# Designing a nanobody against a MarR family regulator

The target is a MarR family winged helix-turn-helix transcriptional regulator from Micromonospora. The binder is a nanobody (VHH) of 118 residues.

Target sequence: MPETPTAAETFAGLVRVVHLISLAGAQELRTHGLTPAQYQVLVLLHRRPRATQRELTDALGVTKGNVSQLLSRLAEARLLDRTPEGAANRIGLTDRGRQLIRELIPAHQEFLTRSFSALNDEELGTLARLVAKLESRL

Starting nanobody: QVQLVESGGGLVQAGGSLRLSCAASRSSLSYYDVGWYRQAPGKQRELVADIMIGFKPLYADSVKGRFTIARDNAKNTAYLQMNSLKPEDTAVYYCNAERPGSPDGDLWGQGTQVTVSS

Predicted starting complex, target first:
Amino acid sequence: MPETPTAAETFAGLVRVVHLISLAGAQELRTHGLTPAQYQVLVLLHRRPRATQRELTDALGVTKGNVSQLLSRLAEARLLDRTPEGAANRIGLTDRGRQLIRELIPAHQEFLTRSFSALNDEELGTLARLVAKLESRL
Amino acid sequence: QVQLVESGGGLVQAGGSLRLSCAASRSSLSYYDVGWYRQAPGKQRELVADIMIGFKPLYADSVKGRFTIARDNAKNTAYLQMNSLKPEDTAVYYCNAERPGSPDGDLWGQGTQVTVSS
């Protein structure tokens, strides 16, 4: 009988795959002038067009300082702006930011499709189910 | 194209609890960003809670600490647990799902009424 891999061996494999895809993904985003963190902010604002900095910080799970730096860089690139609303500022995409993210989401999805191309549809479906099963217990 | 069906609404006394469910069919909800919105009469629809892929859950300030959003991918269902309900929580609650990489397709359920009596 083939030897069953341990949980530790399986985890090491997952870490390696995620690392390799993340490195390639960062390079793909760099061809569009973005870091992965900047892309995540734009994706979040695409769904949440009037977010406060606190809401972005909570959703991203990173420090306030990191979010402030990301927002400043994206504002300098004219991809987002602030709009006063009561005591808080709401952060939203500019027209340029909206146009960019509408192009980037499908392009990044294509990159991910290529990254998983070694798996057929059945294998990808099985992997997704197993990942979801693990996630549900954590 | 995913289909969404909300359930679990109803009439409840202030201070009580309800659990809303959003059951998905025709596709796995695990591929979607999922949110709960609400709309009271005469008001604009507002976000209540949201789970985006790769992000921590987000809550409106008015419900933070009282409401919890969760998804159960094995049951293909998203939940909104609503505790310590107040009369101002009275609204129609809508489930929303959007698939990253498909900008054409945010989808809404038909809504479920929540009424909180004083």

The site is mostly helical. It combines the target's nonpolar V43, L44, A59 and L60 with its charged R47, R48, R54, E55 and D58. The starting nanobody meets it through CDR2, with additions from CDR1, CDR3 and the framework.

Numbering is sequential along each chain, not by an antibody scheme. All mutations are in the binder, and each mutant is compared with the parent sequence, meaning the best design so far. Every structure and binding change here is computed, not measured.

## 1. Y59→R and E98→W

Do Y59→R and E98→W tend to improve or spoil binding?

Prediction: They tend to improve it, and this mutant becomes the parent sequence.

In CDR3, E98 forms a salt bridge with target R47, whereas tryptophan packs against that arginine. Binder D33 also loses its contact with R47, and binder D50 its salt bridge to it. An aromatic ring suits arginine's flat, charged end, which may explain the gain. Position 59 in CDR2 makes no lasting contact either way, though neither mutation is tested alone.

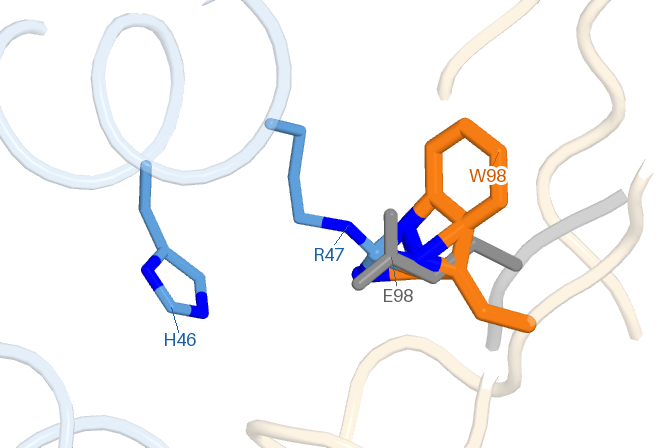
E98→W beside target H46 and R47, with the old side chain gray, the new one orange and target residues blue. Dashes in these pictures mark polar contacts in a single prediction; a bond that most other predictions lack is treated as absent in the text.

## 2. F55→T and D106→R

How does a mutant with F55→T and D106→R compare with the parent sequence?

Prediction: It probably underperforms the parent, which is kept.

F55 in CDR2 lies against target Q40, V43, L44 and L60, while the small threonine only grazes target Q40 and A59. In CDR3, D106→R replaces a salt bridge to target R47 with a glancing contact between like charges. Either loss could be responsible.

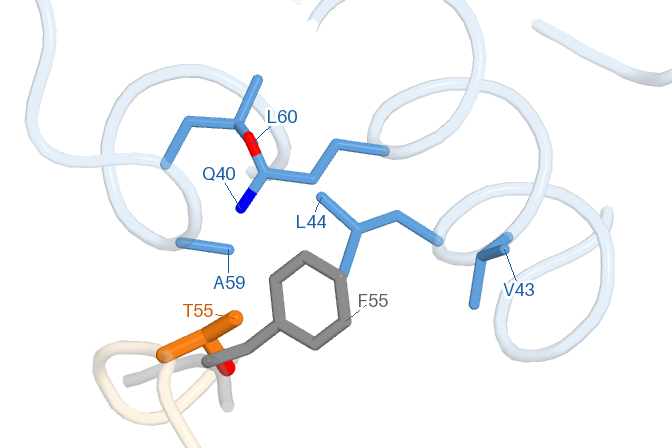
F55→T with target Q40, V43, L44, A59 and L60.

## 3. F55→P

What consequence does F55→P have for binding?

Prediction: Binding becomes weaker, so the mutation is dropped.

Proline rests only on target A59, giving up the phenyl ring's contacts with target Q40, V43, L44 and L60. This single mutation suggests that covering the largely nonpolar patch matters, although proline may also distort the loop.

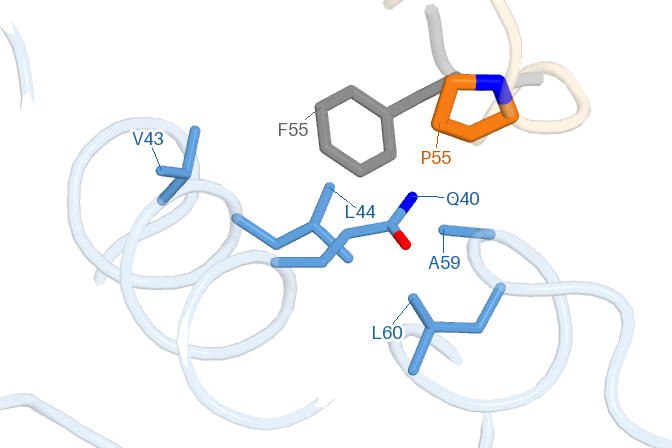
F55→P with target Q40, V43, L44, A59 and L60.

## 4. M52→F and P103→V

Is it true that M52→F and P103→V would leave binding unaffected?

Prediction: Yes, essentially unaffected. The parent sequence stays.

M52 in CDR2 sits against target L44, R47 and R48. Phenylalanine keeps these and adds target V43, while binder L58 gains target A59. In CDR3, valine retains the backbone hydrogen bond to target H46 and the packing on target R102, trading target P106 for I105. Nonpolar side chains seem to be doing similar jobs before and after.

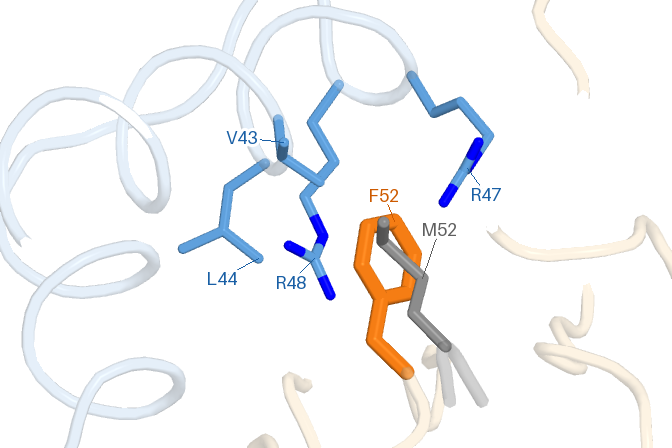
M52→F with target V43, L44, R47 and R48.

## 5. M52→A and G101→Q

Where does M52→A with G101→Q belong: stronger binder, weaker binder or no change?

Prediction: Much weaker binder. Neither mutation is kept.

The mutant cannot be placed reliably on the target, so its contacts are unknown. Alanine is probably too short to reach target L44, R47 and R48 as M52 does. G101 in CDR3 skims target I105, P106 and Q109, and glutamine could crowd them or strain the loop.

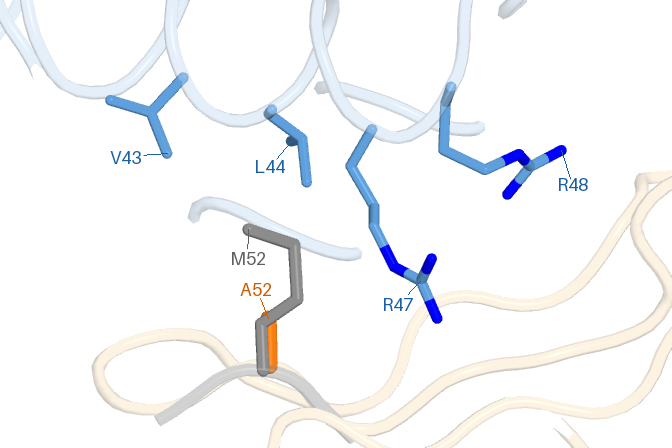
M52→A with target V43, L44, R47 and R48.

## 6. K56→Q and L58→D

Do K56→Q and L58→D tend to help or harm binding?

Prediction: They tend to harm it, and the parent sequence is unchanged.

Both positions lie in CDR2. Glutamine keeps K56's backbone-to-backbone hydrogen bond and packing with target A59, but loses a backbone hydrogen bond with target R48 and contact with target G61. Binder L58 packs against target R48 and E55. Aspartate touches target R48 and A59 and forms a salt bridge with R48, but also approaches the target's own D58. That repulsion may outweigh the new charge pair.

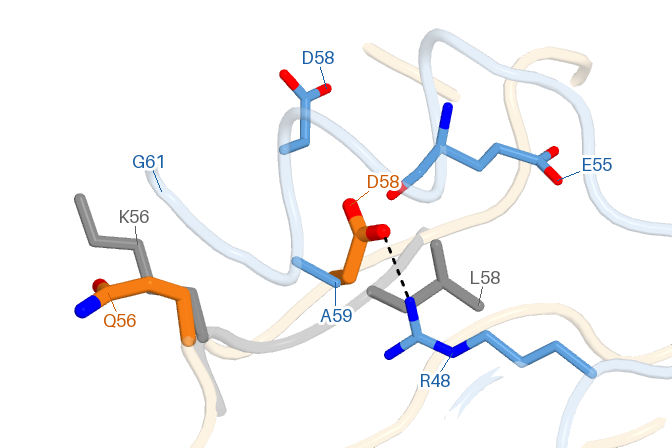
L58→D and K56→Q with target R48, E55, D58, A59 and G61.

## 7. K56→N and L58→I

How do K56→N and L58→I fare against the parent sequence?

Prediction: They probably outperform it, and both are carried forward.

Asparagine also gives up target R48 and G61 and holds on to target A59, but it adds a hydrogen bond to the backbone of target D58. Isoleucine stays on target E55 and moves from target R48 to A59. Binder D61 is no longer close to the like charge of target E55. A short polar side chain and an uncharged neighbor appear to suit this stretch, though their shares cannot be separated.

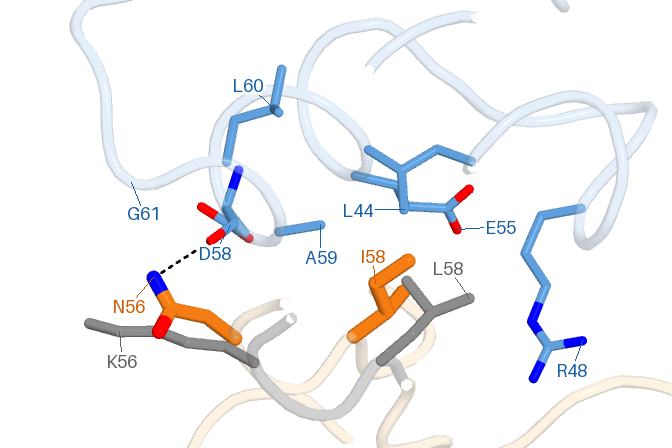
K56→N and L58→I with target R48, E55, D58, A59 and G61.

## 8. D50→E and N56→M

What do D50→E and N56→M do to binding?

Prediction: Binding becomes weaker. Both are discarded.

D50 in CDR2 packs against target R48 and forms a salt bridge with it. Glutamate bridges to both target R47 and R48 but loses the packing. Methionine keeps the contacts with target A59, yet its side chain cannot supply asparagine's hydrogen bond to the target D58 backbone. Binder W98 also leaves target H46. The added salt bridge apparently fails to offset these losses.

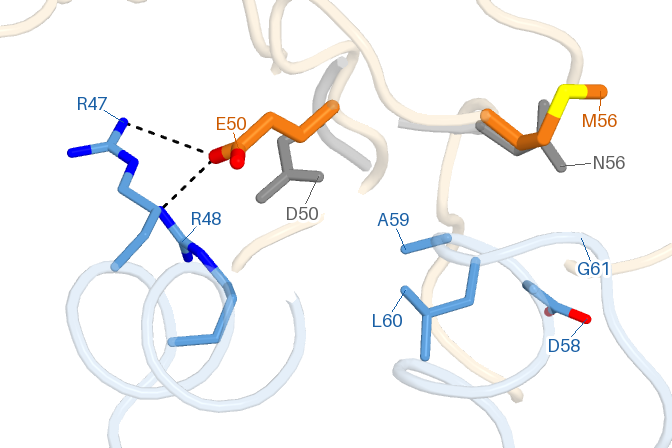
N56→M and D50→E with target R47, R48, D58 and A59.

## 9. M52→Y and F55→W

Would M52→Y and F55→W leave binding unaffected?

Prediction: No, binding would drop sharply. The parent sequence stands.

Tyrosine preserves M52's contacts with target L44 and R47. Tryptophan keeps target Q40 and L60 but loses V43, L44 and A59. Elsewhere, binder I58 replaces D50 in packing against target R48, and binder D61 gains hydrogen bonds with target T52 and E55. Enlarging both side chains may overfill the patch and shift the nanobody.

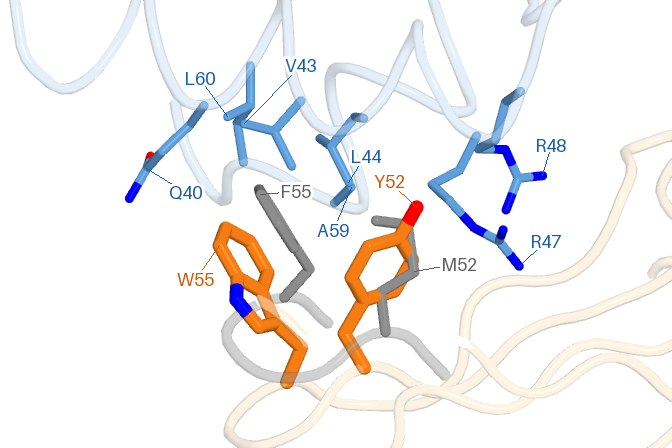
F55→W and M52→Y with target Q40, V43, L44, R47, A59 and L60.

## 10. V34→I

Is the V34→I mutant a stronger binder, a weaker binder or unchanged?

Prediction: About unchanged, so V34 stays.

Neither side chain at this CDR1 position has a persistent contact with the target. Binder I58 gains target R48 and binder D61 nears target E55, with no evident net effect.

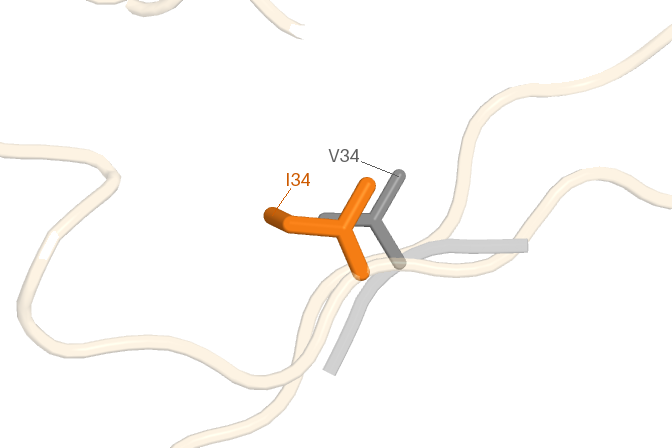
V34→I, with no target residue near enough to draw.

## 11. N96→M and P100→V

Do N96→M and P100→V tend to improve or spoil binding?

Prediction: They seem to do neither and are not adopted.

In CDR3, methionine reduces N96's hydrogen bond with target R47 to a light touch, and valine loses P100's faint contact with target Q109. Binder D106 loses its salt bridge to target R47, while binder D104 gains one to target R102 and binder P103 meets target I105. These exchanges may cancel.

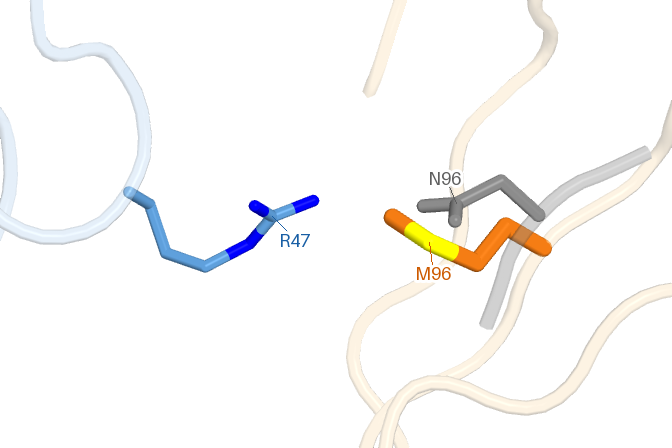
N96→M beside target R47.

## 12. P57→T

How does P57→T compare with the parent sequence?

Prediction: It probably underperforms the parent, so proline remains.

P57 in CDR2 only brushes target D58, and threonine makes no regular contact. So small a difference does not explain the result. Proline's rigid ring may hold the neighboring binder residues N56 and I58 in position.

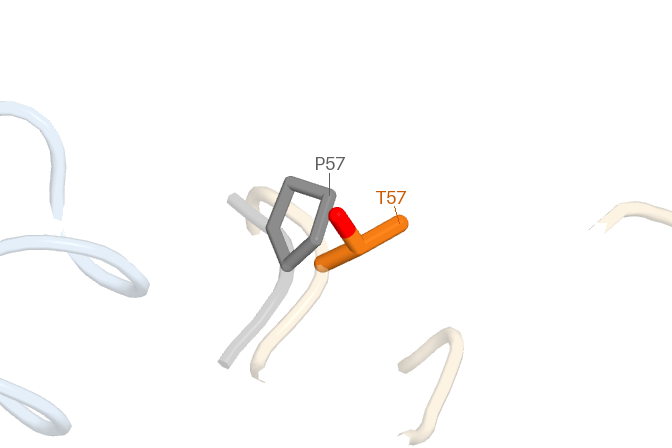
P57→T, with no target residue near enough to draw.

## 13. D50→E and F55→I

What follows for binding from D50→E and F55→I?

Prediction: Binding becomes far weaker. Neither mutation is retained.

No dependable bound arrangement emerges. In the parent sequence, D50 pairs with target R48, and F55 spans target Q40, V43, L44, A59 and L60. Isoleucine is nonpolar but may lack the ring's reach. Glutamate, also present in mutant 8, could share the blame.

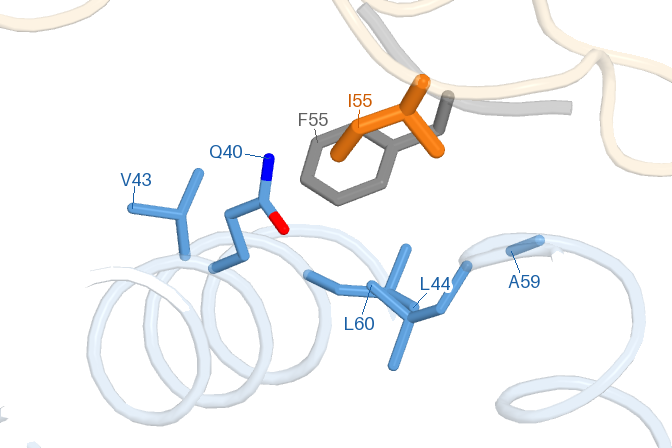
F55→I with target Q40, V43, L44, A59 and L60.

## 14. D50→L

Is it true that D50→L would leave binding unaffected?

Prediction: No, binding would rise. This mutant becomes the parent sequence.

Leucine gives up aspartate's salt bridge and packing with target R48 and lies against target R47 instead, while binder M52 gains target V43. Arginine has a hydrocarbon stem as well as a charge. Covering it with leucine may be worth more than a salt bridge that requires stripping water from an acid.

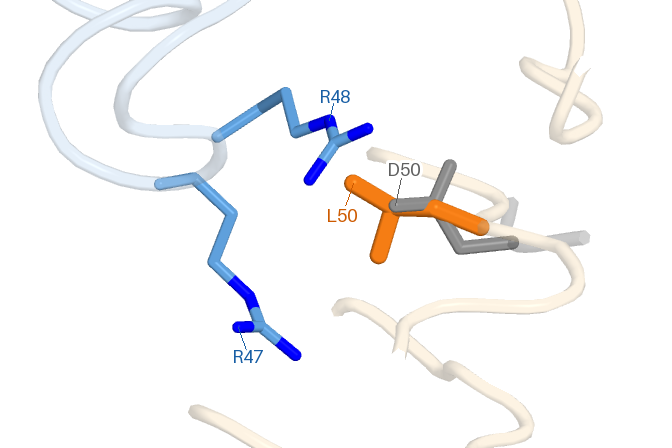
D50→L with target R47 and R48.

## 15. P103→V

Which bin fits P103→V: stronger binder, weaker binder or no change?

Prediction: No appreciable change, and the parent sequence is kept.

Here P103 has no sustained contact, whereas valine reaches target R102 and I105, and binder D104 forms a salt bridge with that arginine. However, binder M52 loses target V43, binder N96 loses its hydrogen bond to target R47, and binder D61 nears target E55. Gains at the edge seem to be offset at the center.

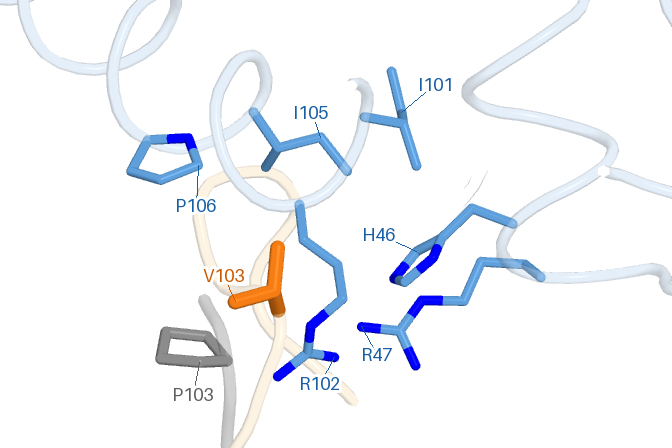
P103→V with target H46, R102, I105 and P106.

## 16. R59→Y and D106→G

Do R59→Y and D106→G tend to improve or spoil binding?

Prediction: They seem to do neither, so the parent sequence stays.

Binder position 59 makes a backbone hydrogen bond with target R54 as either arginine or tyrosine. D106 now only grazes target R47, so glycine removes little. Restoring tyrosine at no apparent cost hints that E98→W drives the predicted gain in mutant 1.

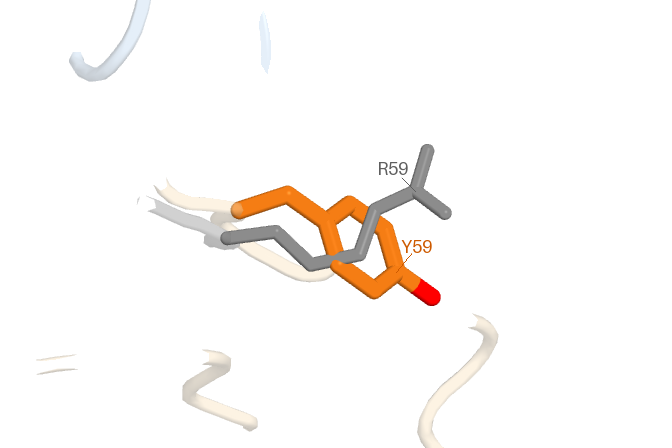
R59→Y, with no target residue near enough to draw.

## The best design and what the target wants

The best design is mutant 14, carrying D50→L, K56→N, L58→I, Y59→R and E98→W. It is predicted to bind far better than the starting nanobody, with a confidently modelled interface.

Final nanobody: QVQLVESGGGLVQAGGSLRLSCAASRSSLSYYDVGWYRQAPGKQRELVALIMIGFNPIRADSVKGRFTIARDNAKNTAYLQMNSLKPEDTAVYYCNAWRPGSPDGDLWGQGTQVTVSS

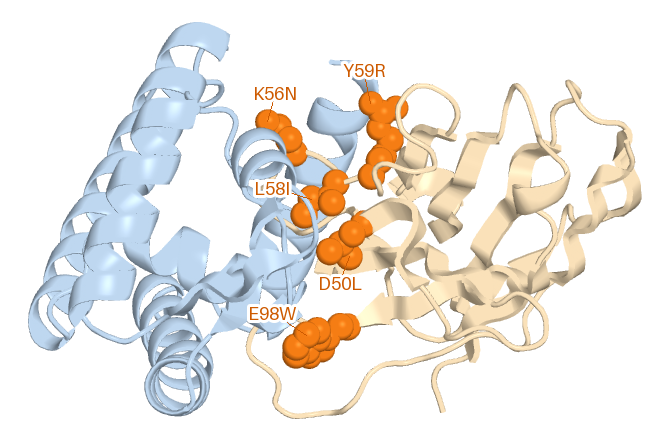
The final complex, with the target pale blue, the binder pale orange and side chains that differ from the start as orange spheres.

The predictions favor a nonpolar center in CDR2. Binder F55 covers target Q40, V43, L44, A59 and L60, beside binder M52 on target V43, L44 and R47. Phenylalanine appears tolerated at 52, but every mutant replacing F55 is predicted to bind less well.

Around target R47, they favor leucine at binder position 50 and tryptophan at 98 over the original acids. Binder Y37 and N96 add hydrogen bonds to that arginine, and framework L47 lies against target R48.

Along target E55 to A59, they favor asparagine at binder position 56 to hydrogen-bond to the backbone, proline at 57, and an uncharged isoleucine at 58. Framework D61 supplies a salt bridge to target R54.

The predictions argue against shrinking binder positions 52 or 55, enlarging both together, or placing an acid near target D58, although most of this evidence comes from paired mutations. Extra salt bridges and peripheral CDR3 contacts bring no computed gain in these mutants.